Scientist: The target is an AraC family transcriptional regulator from Xylanimonas, possibly a single domain of it: MSSTIDAQVRAVPAVHVASLTRTAPGYTGEEIGPVVEPMFTEAARLLEVAGVAVAGPPLAQYDPTEPGEAPARGVLVTVAFPVADTTTAVPGLDVQTLPAIDRAAVTVYRGGMDGVGEAWMAFMAWLEAEGHTPTPTAREVYVLPPQTPEDAWTTELVQPLA

The starting design is an 86-residue minibinder: SRRRRLTREERRRKEERAFRTLLLVADMVERKGVKAREVAEERFRRTGSAREAAEALEELAKGNPEAQRVWDMVPRFIGRFLPPPR

Where do the two meet?

Colleague: Every structure and effect described here comes from computer prediction, with nothing measured. The site centers on the target helix carrying G117, E118, W120, M121, M124, A125 and E128. The binder's helix 1 lies along it, with T21, L24 and V25 on M121 and salt bridges to E118 and E128. The binder's helix 4 meets the same target helix and reaches further, to the loop around P134 and P136, the strand with A138 and E140, and the stretch from Y27 to E30.

Scientist: What happens with M73H and F77I together?

Colleague: The pair is predicted to weaken binding. In the starting design, binder M73 rests on target P134, and F77 sits against target W120, M124 and A138. The mutant has no reliable placement, so its contacts can't be read. Histidine is more polar than methionine, and isoleucine lacks a broad ring, so either could suit these nonpolar surfaces less well. We keep the starting design.

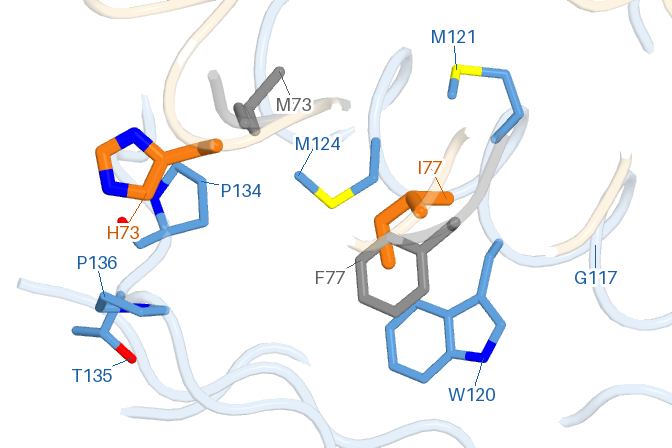
F77I and M73H near target W120, M121, M124 and P134, with old side chains in gray, new ones in orange and target residues in blue. Each close-up shows one of several predicted models, with close polar atoms joined by dashes; the description keeps to bonds found in a majority of the models.

Scientist: And R76A, also in helix 4?

Colleague: It ranks lower than the starting design and is dropped. The arginine lies against target Y27 and P136 and hydrogen bonds to the backbone of T135 and P136. With alanine, the binder's position is uncertain. A methyl group has neither the reach nor the hydrogen bond donors of arginine, which probably explains the loss.

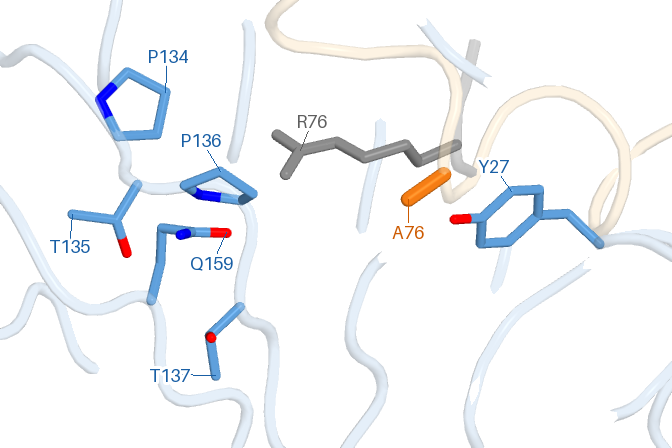
R76A beside target Y27, T135, P136 and Q159.

Scientist: What does G79F do?

Colleague: The calculation strongly disfavors it, so glycine stays. Binder G79 makes a backbone-to-backbone hydrogen bond with target G29, which brings the chains very close. The mutant yields no trustworthy arrangement, but my inference is that a bulky ring prevents that close approach.

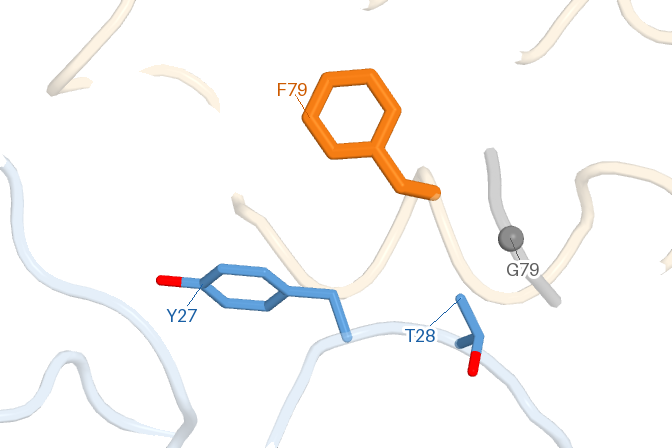
G79F next to target Y27 and T28.

Scientist: How about D72N with R86Q?

Colleague: This mutant ranks lower and is set aside. Neither binder D72, in helix 4, nor R86, at the end of the tail, has a steady contact with the target, and the mutant can't be placed with confidence. Each mutation removes a charge, but the contacts don't explain the result.

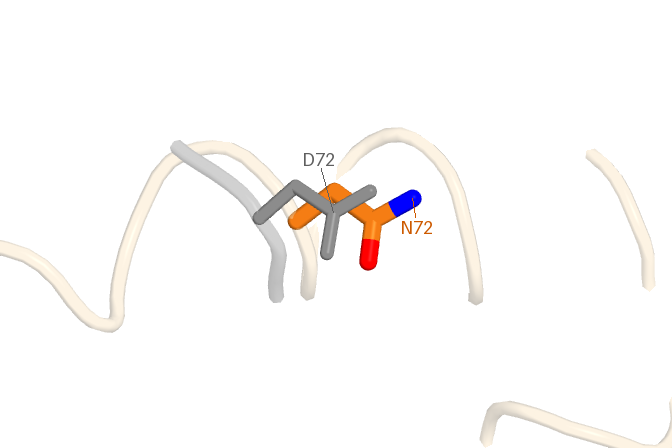
D72N, with no target residue close enough to be drawn.

Scientist: What about K32R with P85E?

Colleague: Together they are predicted to strengthen binding, making this the best design so far. Binder K32, in helix 1, forms a salt bridge with target E128, and arginine preserves it. In the tail, P85 has no steady partner, while E85 just grazes target E30. Arginine's broad charged group may pair better with a carboxylate, but the two mutations arrive together and neither can take the credit.

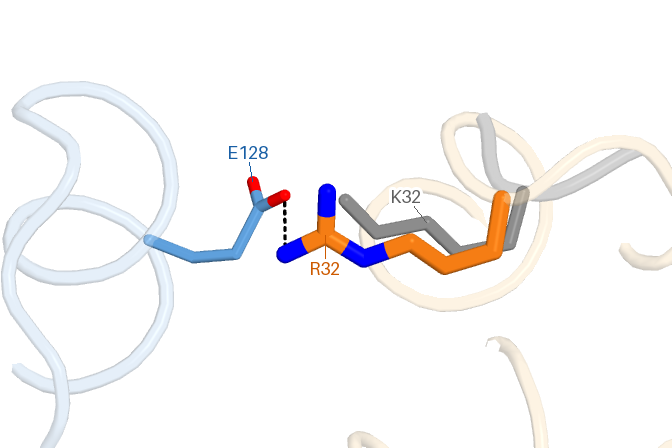
K32R with target E128.

Scientist: With those carried forward, what do L24M and F81H do?

Colleague: The mutant ranks far below the best design so far, and both mutations are discarded. Before the change, binder L24 touches target A122, and F81 covers target G117, E118 and M121. Afterward there is no dependable model of the complex. Glycine leaves an open patch on the target helix that a flat, nonpolar ring can cover, and the smaller, more polar histidine may do that poorly. L24M could contribute too.

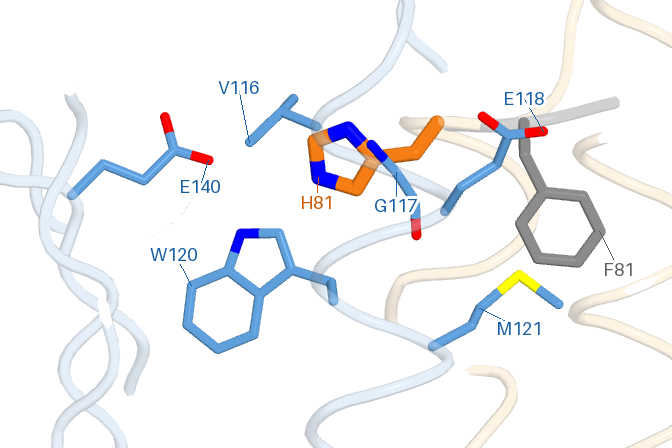
F81H near target G117, E118, W120 and M121.

Scientist: What about M73F on its own?

Colleague: That one is favored by the calculation and becomes the best design so far. Like methionine, the phenylalanine rests on target P134. Aromatic rings often stack well on proline, which may be the advantage. The interface also shifts elsewhere: binder R80 gains contact with target Y27, and binder M28 loses contact with target M124. The effect may therefore extend beyond the ring itself.

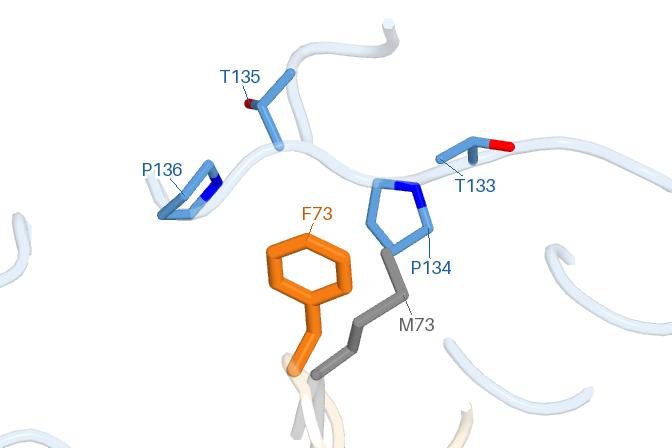
M73F beside target T133, P134, T135 and P136.

Scientist: And if P75E is added?

Colleague: The design ranks higher again, so E75 is carried forward. Binder P75 has no steady target contact, and the glutamate only brushes target P71, which seems too little to account for the gain. Position 75 is in helix 4, though, and proline lacks the backbone NH that a helix uses for hydrogen bonding. Replacing it may let this part of the binder settle into a better shape.

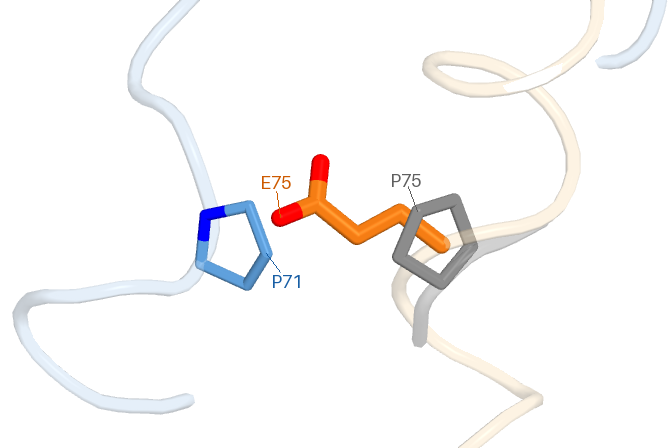
P75E near target P71.

Scientist: How does R76Y fare?

Colleague: Predicted binding is weaker than for the best design so far, so arginine remains. In that design, binder R76 lies on target Y27 and P136 and hydrogen bonds to Q159 as well as the T135 and P136 backbone. Tyrosine keeps the packing and adds target P64, but the hydrogen bonds disappear. Taken with R76A, this suggests that the position needs arginine's hydrogen bonding, and that bulk is no substitute.

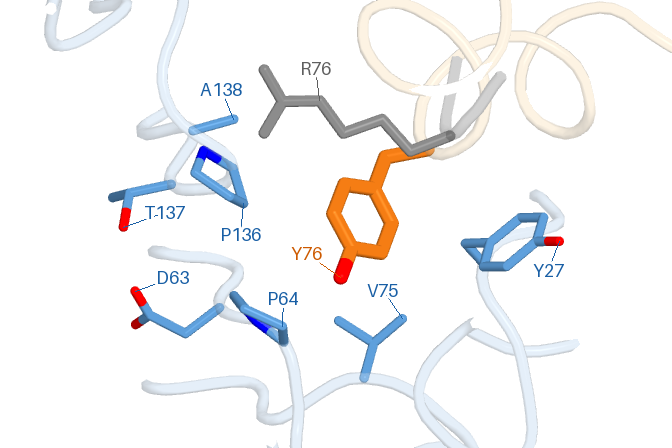
R76Y among target Y27, P64, P136 and A138.

Scientist: What is the effect of R80Q?

Colleague: It is disfavored by the calculation and isn't kept. Binder R80, in helix 4, forms a salt bridge with target E140. Glutamine makes only glancing contact with target Y27, T28, G29, G117 and W120. It is polar but shorter and uncharged, so the missing charge pair is the likely cost.

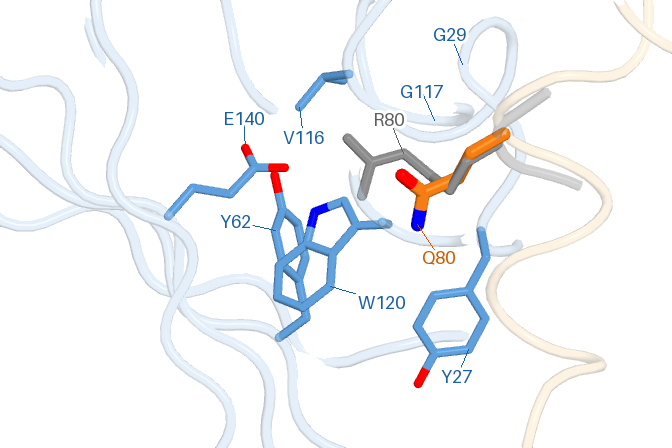
R80Q near target Y27, G29, W120 and E140.

Scientist: And shortening the side chain at 75, with E75D?

Colleague: The ranking is about unchanged, and we stay with E75. Aspartate skims target P71 just as glutamate does. Side chain length seems to matter little here. That fits the idea that the earlier gain comes from removing proline, although both replacements are acidic, so a role for charge remains possible.

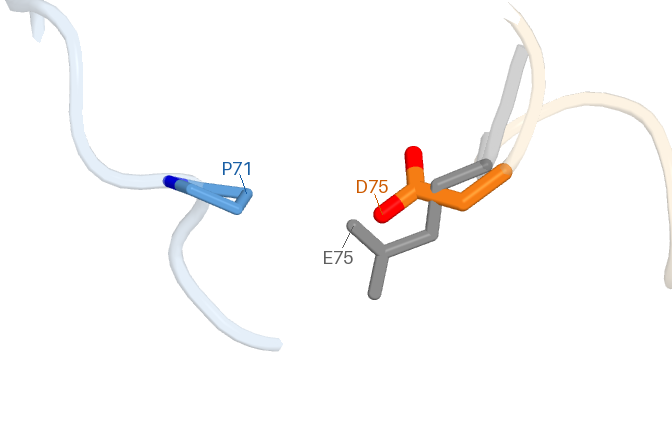
E75D near target P71.

Scientist: What about R17K, in helix 1?

Colleague: The calculation is essentially indifferent, so the best design so far keeps R17. Both side chains lie against target E118 and form a salt bridge with it. Binder F73 also picks up contact with target L127, with no clear benefit. Either long, positively charged residue appears to serve at 17.

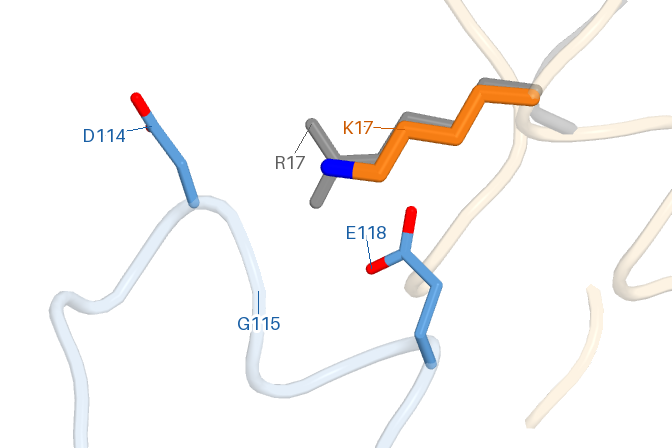
R17K beside target D114, G115 and E118.

Scientist: How do F77M and R80F work out together?

Colleague: They are predicted to weaken binding greatly, and neither is retained. Methionine at binder position 77 still meets target W120 and M124, but loses the contact phenylalanine has with A138. At 80, the new ring lies against target Y27 and W120, and the salt bridge to E140 is gone. Binder F73 again reaches target L127. R80Q already points to the value of that salt bridge, and poorer filling at 77 may add to the loss, but their shares can't be separated.

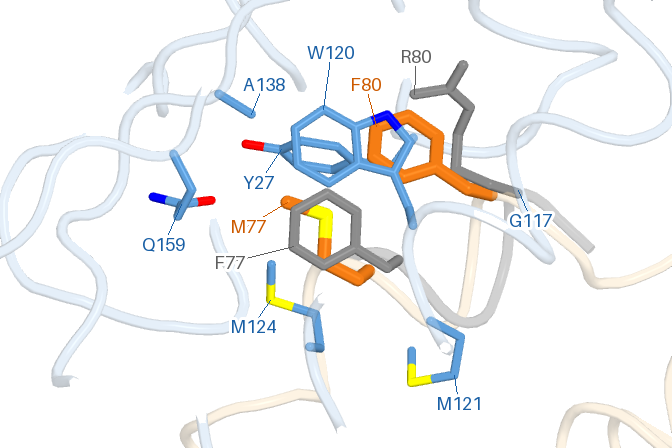
R80F and F77M near target Y27, W120, M124 and A138.

Scientist: What does F81N do by itself?

Colleague: It ranks much lower, so phenylalanine stays. The binder's ring spans target G117, E118 and M121. Asparagine still touches G117 and hydrogen bonds to the backbone of G117 and E118, but it leaves M121, and binder V74 loses its contact with M121 too. The new hydrogen bonds apparently can't replace that nonpolar cover, a reading that also fits the mutant containing F81H.

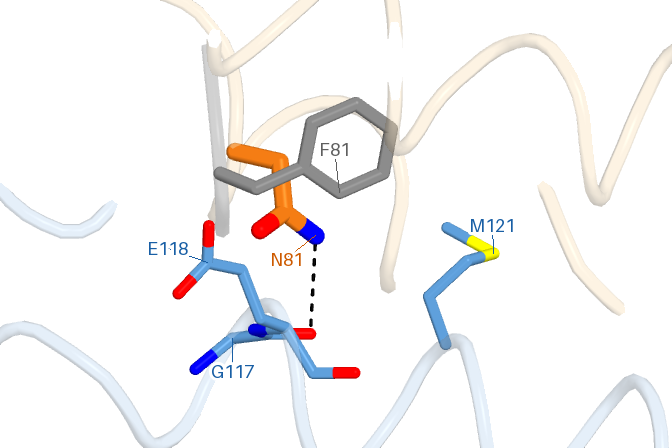
F81N against target G117, E118 and M121.

Scientist: What about F73M, restoring methionine, along with I78V?

Colleague: The calculation favors this pair, which gives a new best design so far. Where binder F73 rests on target P134, methionine now reaches L127 and E128 as well. At 78, valine touches target M121 only lightly, as isoleucine does. Since M73F is favored in the earlier setting, methionine is not simply the better residue. Its flexibility may pay off once E75 and the smaller V78 are present, or I78V may supply the gain. No mutant separates those possibilities.

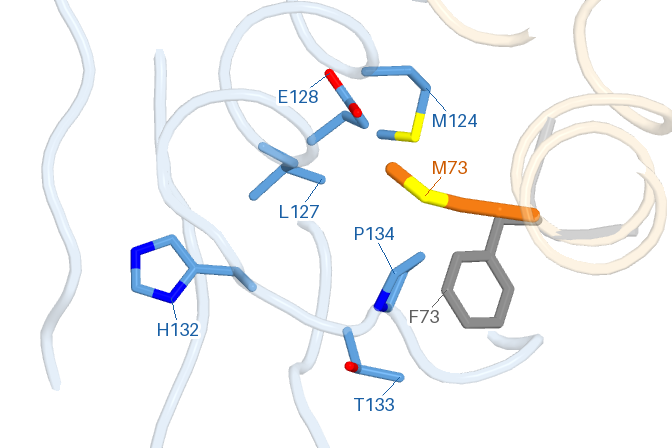
F73M near target M124, L127, E128 and P134.

Scientist: And R17Y with R76E?

Colleague: A large drop in binding is predicted, and both are rejected. Tyrosine at binder position 17 still touches target E118 but can't form the salt bridge. Glutamate at 76 retains only target Y27, losing the packing on P136 and the hydrogen bonds to T135, P136 and Q159. A carboxylate can't donate to backbone carbonyls as arginine can. Elsewhere, binder L24 comes away from target A122, and M73 from target L127. The other mutants at 76 suggest R76E is costly, though R17Y may share the blame.

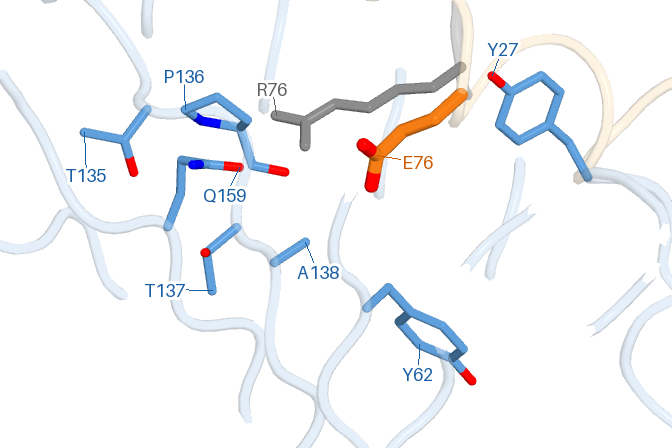
R76E near target Y27, T135, P136 and Q159.

Scientist: Which design comes out best overall?

Colleague: The one carrying K32R, P75E, I78V and P85E, with methionine back at 73. It ranks far above the start, and its interface is predicted with confidence. Its sequence is: SRRRRLTREERRRKEERAFRTLLLVADMVERRGVKAREVAEERFRRTGSAREAAEALEELAKGNPEAQRVWDMVERFVGRFLPPER

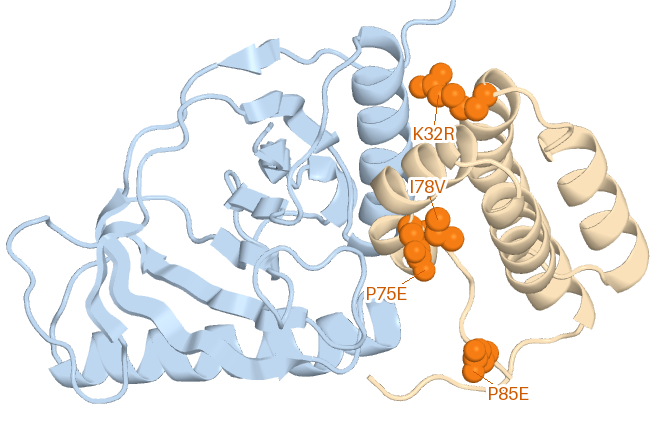
The whole final complex, with the target in pale blue, the binder in pale orange and side chains that differ from the start as orange spheres.

Scientist: So what does this target want from a binder?

Colleague: The predictions favor a nonpolar center bordered by positive charges. Binder F81 covers target G117 and M121, and F77 sits against W120, M124 and A138. The evidence for a large nonpolar ring is direct at 81, while 77 only changes alongside other positions. Binder T21, L24, V25 and V74 also pack around target M121, and methionine or phenylalanine at 73 suits target P134, depending on context.

Around that center, the predictions favor arginine at 76 to hydrogen bond with the target's T135 and P136 backbone and Q159, and arginine at 80 to pair with target E140. Arginine or lysine at 17 serves target E118, while R31 and R32 pair with target E128. Glycine at 79 lets the backbones meet, and an acidic residue at 75 is preferred to proline. The things to avoid are bulk at 79, a small polar side chain at 81, and giving up the hydrogen bonds at 76 or the salt bridge at 80, even in exchange for extra packing.